Reading the interface of a nanobody designed against a DsrE family protein

The starting design is a 115-residue nanobody, modelled with all three binding loops against a DsrE family protein from Archaeoglobaceae, on a surface made of strands, loops and an acidic stretch of helix. Every structure and change in binding described here is computed, not measured.

Target: MPKLLVIISSGKEAKEKAKTGVLFAANSIKFGWAEKVEVVFFGASEEMLAEDEEFRQMVVDSFKDYKPLACRFIAESKGISDKLDFVRVEYVGKIINELIDEGFVPLVF

Starting design: QLQLVESGGGLVQAGGSMRLSCAASRNISIFDMGWHRQAPGKQRELVAKIEYKSTNYADSVKGRFTISRDNTKNTVYLQMNSLKVEDTAVYYCAAKRAAYNWDYWGQGTQVTVSS

This is the structural model for those sequences.
Amino acid sequence: MPKLLVIISSGKEAKEKAKTGVLFAANSIKFGWAEKVEVVFFGASEEMLAEDEEFRQMVVDSFKDYKPLACRFIAESKGISDKLDFVRVEYVGKIINELIDEGFVPLVF
Amino acid sequence: QLQLVESGGGLVQAGGSMRLSCAASRNISIFDMGWHRQAPGKQRELVAKIEYKSTNYADSVKGRFTISRDNTKNTVYLQMNSLKVEDTAVYYCAAKRAAYNWDYWGQGTQVTVSS
Repeated sequence: MPKLLVIISSGKEAKEKAKTGVLFAANSIKFGWAEKVEVVFFGASEEMLAEDEEFRQMVVDSFKDYKPLACRFIAESKGISDKLDFVRVEYVGKIINELIDEGFVPLVF
Repeated sequence: QLQLVESGGGLVQAGGSMRLSCAASRNISIFDMGWHRQAPGKQRELVAKIEYKSTNYADSVKGRFTISRDNTKNTVYLQMNSLKVEDTAVYYCAAKRAAYNWDYWGQGTQVTVSS
């Protein structure tokens, strides 16, 4: 079974693509389709997490027992870190590369 | 692969203090970290965990033990104060992702509390 790195970067201009990534990751965890799943919000999706209540609630509901990562640099530069308490806000660049080195397959939504 | 190595165990008098360290082979910021213990003939039990920005403790150690971490050193600590004979156990450092079981374990360090 694969190790998946699900990177969700689409924002409000492609909200359905971002939602598809959330559902894919959540179902992969729930039904055991993958050995491991890591989820990273990286880009315009972070503003959507902060500003779109529907998307925020979907993410909270999808990952109750799992806290996805979000990029700290983007969150700080946009002034939204305080609105992202339901995810782990980290400097994800090195983390992404470490996960790929461990054999995680990246998928971008 | 995350490797965990405990240190700091040994013999201590009841009422004393001891600090355990857990060195990780890589960045631990994405992991939930925990200390478990196993006394002879007993099941391994969670003692303390640190999950992102929150900490949790077993009732038997609340107010006496403190878990902390230093992500710049990839190290997790367990400060144990007011030690009791019943705290005698092998102490294990462990790690997991939030949605998964404790998958990464150290070799353990013995803590013996004498009266």

Residues are numbered sequentially along each chain, not by an antibody scheme. In the binder's CDR1, Arg26 forms salt bridges with target Glu98 and Glu102, while Ile30 rests on target Leu69 and Ile95. Binder Asp32 and CDR2's Tyr52 meet target Arg88. CDR3 lies across target Lys36, Val37, Glu38 and Tyr66, with binder Asp103 pairing with Lys36. All substitutions below are in the binder.

Problem 1. Ile30 touches target Leu69 and Ile95, while Tyr100 in CDR3 leans on target Lys36 and hydrogen-bonds to the Val37 backbone. Suppose someone swapped in I30E/Y100F. Would that be an upgrade for binding?

Solution. No, a predicted downgrade, and the starting design stays. The variant has no reliable pose. A charge beside hydrophobic residues or the missing hydroxyl could be responsible.

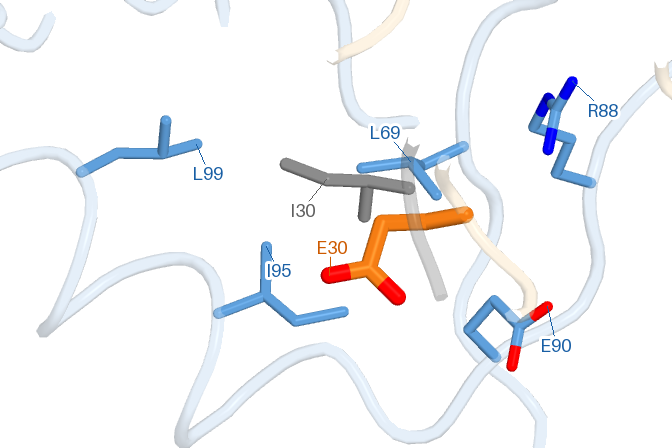
I30E near target Leu69 and Ile95, with the old side chain gray, the new one orange and target residues blue. Dashes in these pictures mark polar contacts in a single prediction; the description keeps to bonds found in a majority of the models.

Problem 2. Arg97 in CDR3 lies against target Glu38 and forms a salt bridge with it. Rate R97K: helps, hurts, or neutral?

Solution. It hurts predicted binding and is dropped. The binder's placement becomes uncertain, suggesting that positive charge alone is not enough here.

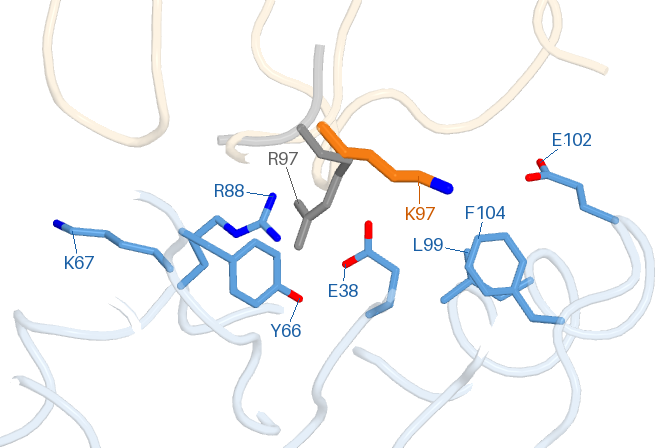
R97K among target Glu38, Tyr66 and Arg88.

Problem 3. R97I replaces that same partner of target Glu38 with a branched hydrocarbon. What is its impact on binding strength?

Solution. Predicted binding strength decreases, so Arg97 stays. No convincing pose emerges. Isoleucine, like lysine, lacks arginine's broad, flat end, which may matter.

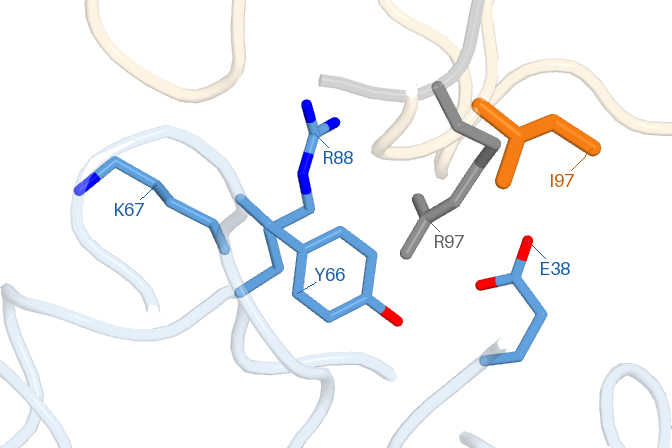
R97I laid onto the earlier pose, near target Glu38 and Tyr66.

Problem 4. Tyr52 rests against target Arg88 and hydrogen-bonds to the Val89 backbone. Label the Y52A variant as gain, loss, or neutral for binding.

Solution. A predicted loss, and it is set aside. The pose is unresolved, but a methyl group probably cannot replace either the ring's packing or the hydrogen bond.

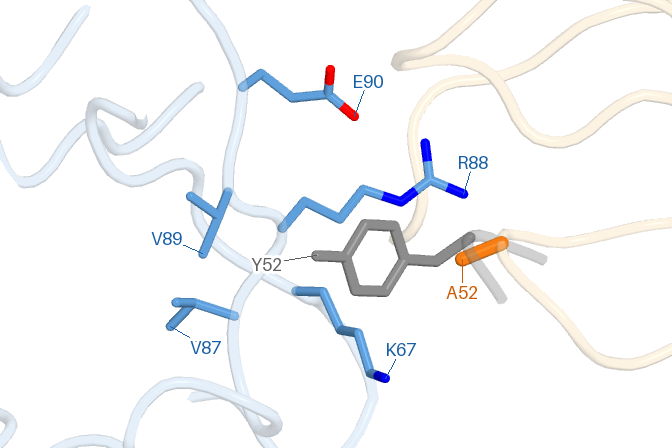
Y52A beside target Arg88 and Val89.

Problem 5. Phe31 in CDR1 only grazes target Arg88. Would swapping in F31R be an upgrade?

Solution. No, a computed downgrade, leaving the starting design in place. Repulsion from target Arg88 is plausible, though there is no trustworthy pose to confirm it.

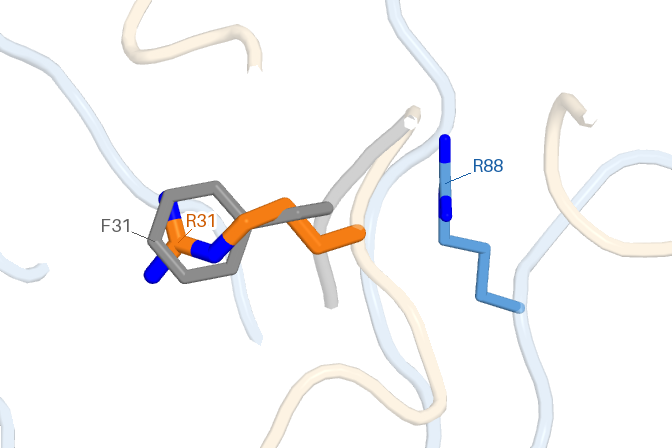
F31R laid onto the earlier pose, beside target Arg88.

Problem 6. R97Y puts an aromatic ring where arginine pairs with target Glu38. Does it help, hurt, or make no difference?

Solution. It helps predicted binding and gives the best design so far. Tyr97 lies against target Lys36, Glu38 and Phe104 and hydrogen-bonds to Glu102. That apparently outweighs losing both the Glu38 salt bridge and the one between binder Asp32 and target Arg88. A flat side chain with a polar tip seems to suit this spot, consistent with the lysine and isoleucine results.

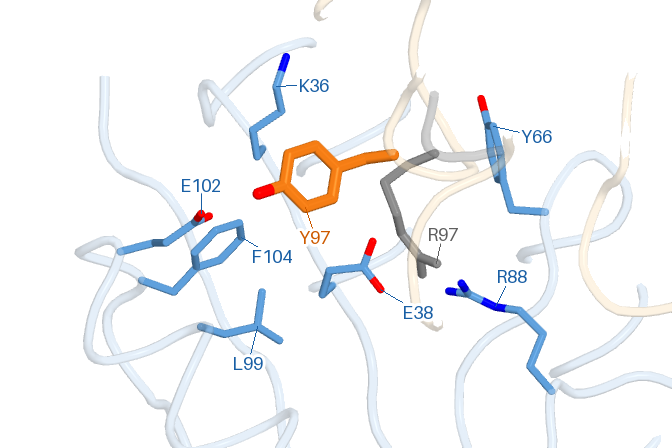
R97Y among target Lys36, Glu38, Glu102 and Phe104.

Problem 7. With Tyr97 carried forward, Ile30 touches target Leu69, Ile95 and Leu99, and its backbone hydrogen-bonds to Arg88. Identify the impact of I30Y on binding strength.

Solution. Predicted binding strength increases, and Tyr30 is kept. It preserves those contacts and adds a hydrogen bond to target Glu102, while binder Asn27 gains one to target Glu98. Tyrosine likely suits a hydrophobic patch with an acidic rim, covering the patch with its ring and reaching the rim with its hydroxyl.

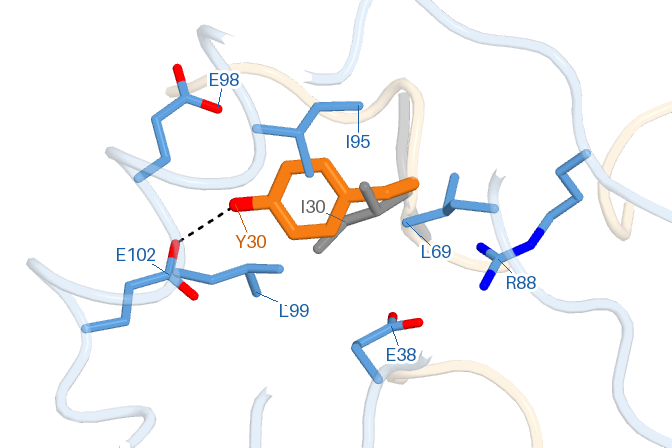
I30Y among target Leu69, Ile95, Leu99 and Glu102.

Problem 8. In the I30Y/R97Y design, Ser29 of CDR1 just brushes target Glu90 and Ile95. Is S29E a gain, a loss, or neutral?

Solution. A large predicted loss, so Ser29 stays. The binder cannot be placed with confidence; the new carboxylate may be repelled by target Glu90.

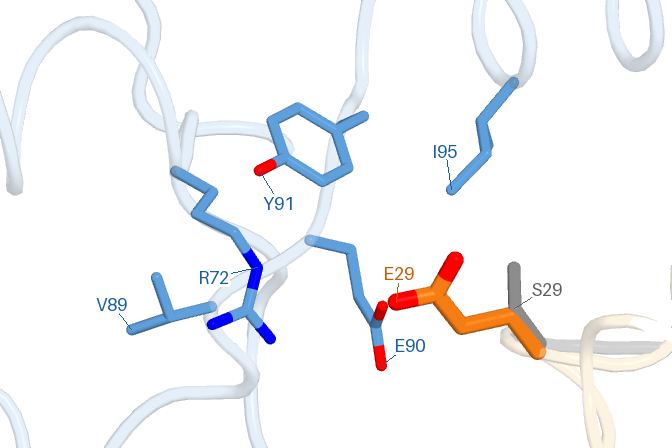
S29E laid onto the earlier pose, near target Glu90 and Ile95.

Problem 9. Asn27 in CDR1 touches target Glu98 and hydrogen-bonds to it. Suppose someone swapped in N27R. Would binding be upgraded?

Solution. No, this step is a predicted downgrade and is discarded. Arg27 forms a salt bridge with target Glu98 but also presses against positively charged Lys94, which may cancel the benefit. Binder Tyr30 shifts its hydrogen bond from target Glu102 to Glu98, and Tyr97 picks up target Leu99. A new salt bridge has to be judged with its neighbours.

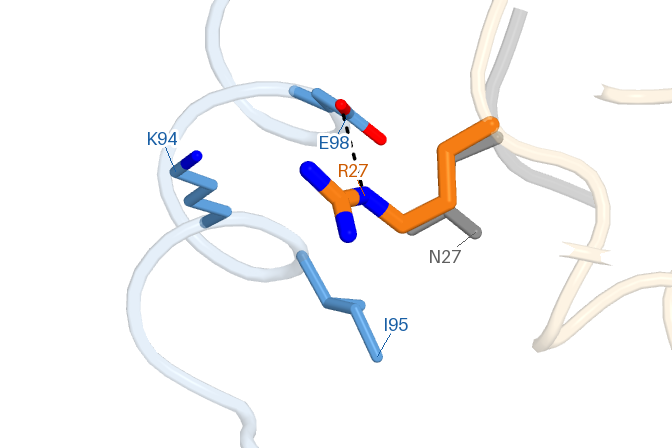
N27R beside target Lys94 and Glu98.

Problem 10. Tyr30 covers the hydrophobic patch and hydrogen-bonds to target Glu102. Tyr100 lies on target Lys36 and Val37, bonding to the latter's backbone. Rate Y30F/Y100V: helps, hurts, or neutral?

Solution. It hurts predicted binding badly, and both tyrosines stay. No dependable pose is found. Both hydroxyls and one ring disappear together, so the cost cannot be assigned to either position.

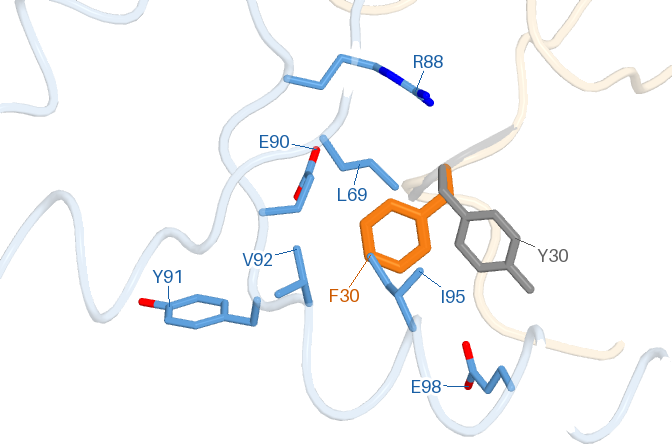
Y30F laid onto the earlier pose, near target Leu69, Arg88 and Ile95.

Problem 11. S29R/Y100L alters the light contact with target Glu90 and Ile95 and the hold on target Lys36 and Val37. What happens to binding strength?

Solution. Computed binding strength falls sharply, and neither substitution is kept. Leucine cannot make tyrosine's hydrogen bond, but with the pose uncertain, a bulky Arg29 could also contribute.

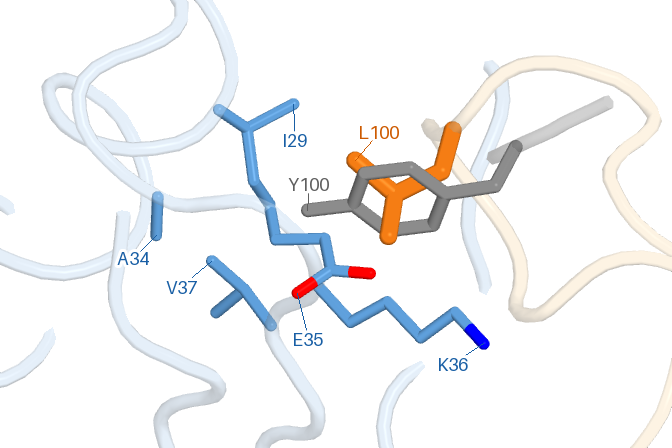
Y100L near target Glu35, Lys36 and Val37.

Problem 12. Tyr97 currently contacts target Lys36 and Phe104 and hydrogen-bonds to Glu102. Label the reversion Y97R as gain, loss, or neutral.

Solution. A large predicted loss, so Tyr97 remains. Arg97 regains its salt bridge with target Glu38 and hydrogen-bonds to Tyr66, but sits near the like charge of Arg88. Binder Asp32 pairs with target Arg88 again, while Tyr30 loses its bond to target Glu102 and Asn27 its packing against target Glu98. The aromatic packing and helix contacts appear to be worth more than the recovered salt bridges.

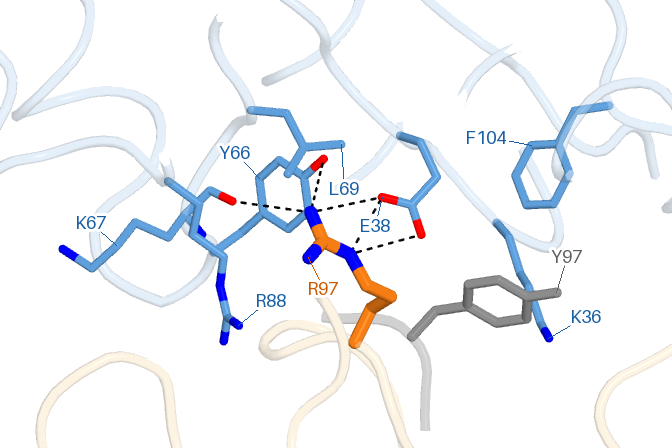
Y97R among target Glu38, Tyr66, Arg88 and Phe104.

Problem 13. Tyr100 rests on target Lys36 and Val37 and bonds to the strand's backbone. Would Y100A, on its own, be an upgrade?

Solution. No, a steep predicted downgrade, and it is rejected. Ala100 makes no lasting target contact. Although Tyr97 gains target Leu99, Tyr30 loses its packing on target Leu69 and its bond to Glu102, suggesting that Tyr100 helps seat the other loop too.

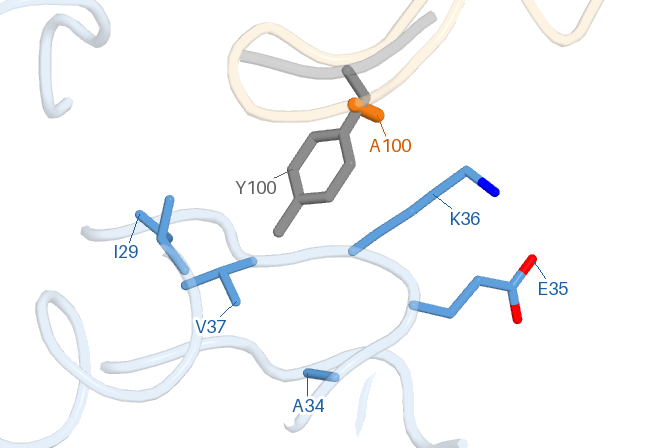
Y100A beside target Lys36 and Val37.

Problem 14. Tyr30 spans target Leu69, Ile95 and Leu99 and reaches Glu102. Rate Y30T: helpful, harmful, or neutral?

Solution. Very harmful to predicted binding, so Tyr30 is retained. The model settles on no clear pose. Threonine has a hydroxyl but is probably too short to cover the patch and reach its rim.

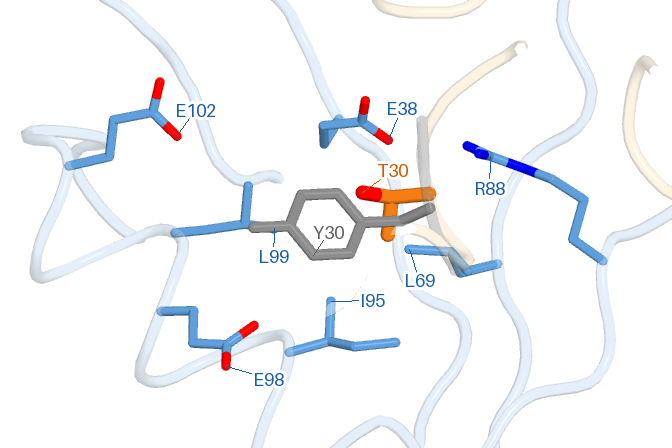
Y30T among target Leu69, Ile95, Leu99 and Glu102.

Problem 15. Y100W enlarges the aromatic side chain that meets target Lys36 and the Val37 backbone. Identify its impact on binding strength.

Solution. Predicted binding strength decreases greatly, and Tyr100 stays. With no secure pose, the reason is tentative: tryptophan's shape and differently placed hydrogen-bond donor may not fit this strand.

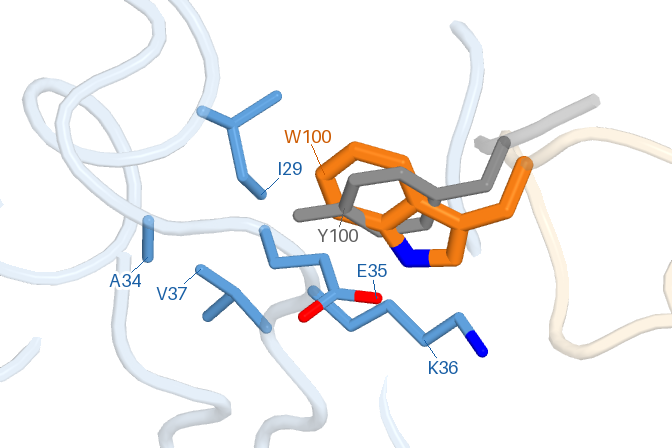
Y100W near target Ile29, Lys36 and Val37.

Problem 16. Tyr30 links the hydrophobic patch to target Glu102, and Ala99 in CDR3 touches target Tyr66. Is Y30I/A99P a gain, a loss, or neutral?

Solution. A large computed loss, and the pair is dropped. The binding position is unclear. Step 7 already favors tyrosine over isoleucine, and proline may distort CDR3, though its share is unknown.

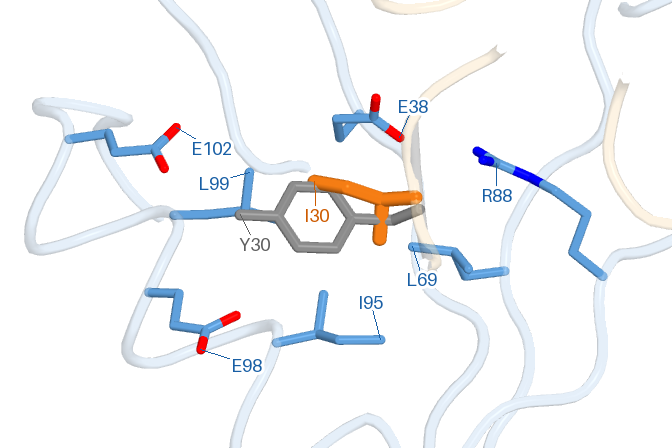
Y30I among target Leu69, Ile95 and Glu102.

Problem 17. Tyr30 sits on the hydrophobic patch, and Tyr52 holds target Arg88 and the Val89 backbone. Suppose someone swapped in Y30D/Y52L. Would that be an upgrade?

Solution. No, a severe predicted downgrade, and the best design so far is unchanged. No credible pose results. Aspartate would bring charge to an oily surface and leucine lacks a hydroxyl, so either or both may be to blame.

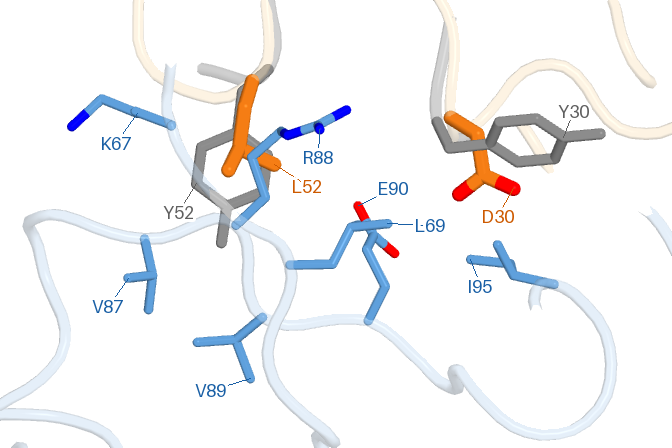
Y30D/Y52L laid onto the earlier pose, near target Leu69, Arg88, Val89 and Ile95.

Problem 18. Ser29 skims target Glu90 and Ile95, while Phe31 now has no consistent target contact. Rate S29V/F31K: helps, hurts, or neutral?

Solution. It helps predicted binding, and both substitutions are kept. Val29 nestles against target Ile95, and Lys31 forms a salt bridge with target Glu102. Each seems to give an underused position a matching partner, although their contributions cannot be separated.

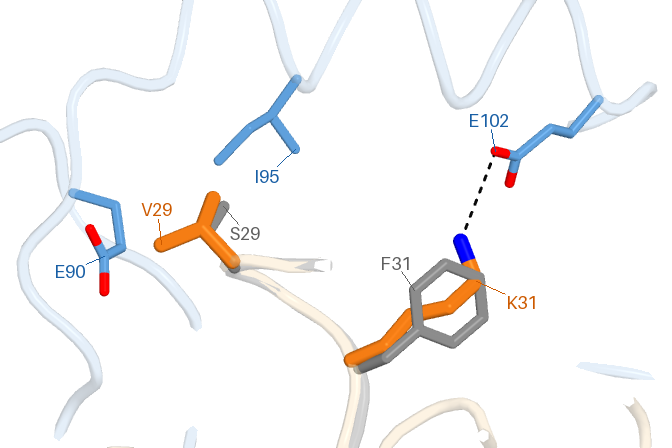
S29V/F31K near target Glu90, Ile95 and Glu102.

The best design overall carries S29V/I30Y/F31K/R97Y. It is predicted to bind far better than the start, with moderate confidence in the modelled interface.

Final design: QLQLVESGGGLVQAGGSMRLSCAASRNIVYKDMGWHRQAPGKQRELVAKIEYKSTNYADSVKGRFTISRDNTKNTVYLQMNSLKVEDTAVYYCAAKYAAYNWDYWGQGTQVTVSS

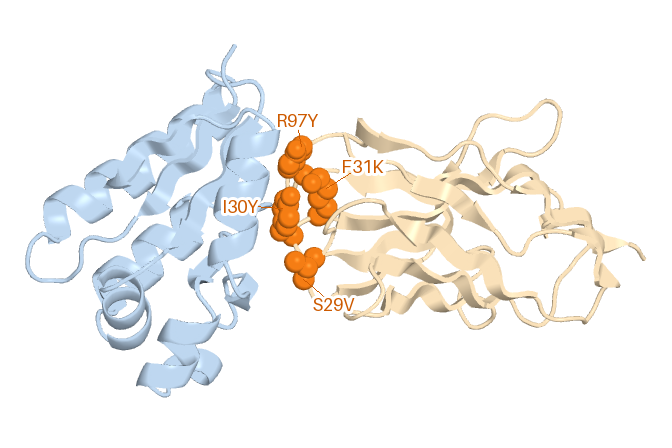
The final complex, with the target pale blue, the binder pale orange and side chains that differ from the start as orange spheres.

For this target, the predictions favor an interface built on tyrosines that both pack and hydrogen-bond. Binder Tyr30 covers target Leu69, Ile95 and Leu99, Tyr97 covers target Lys36, Glu38 and Phe104, and both reach target Glu102. Binder Tyr52 and Tyr100 lie against target Arg88 and Lys36 respectively and bond to the neighbouring strand backbones.

Around them, the favored design combines a small hydrophobic side chain at 29 with lysine at 31. It keeps Asn27 against target Glu98, Ala98 and Ala99 against target Tyr66, and salt bridges from Arg26 to target Asp101 and from Asp103 to target Lys36.

The predictions argue against shrinking those tyrosines, enlarging position 100 to tryptophan, or placing a charge near a like one, as with glutamate at 29 or arginine at 27. At 97, they prefer a well-packed ring with a polar tip to a salt bridge.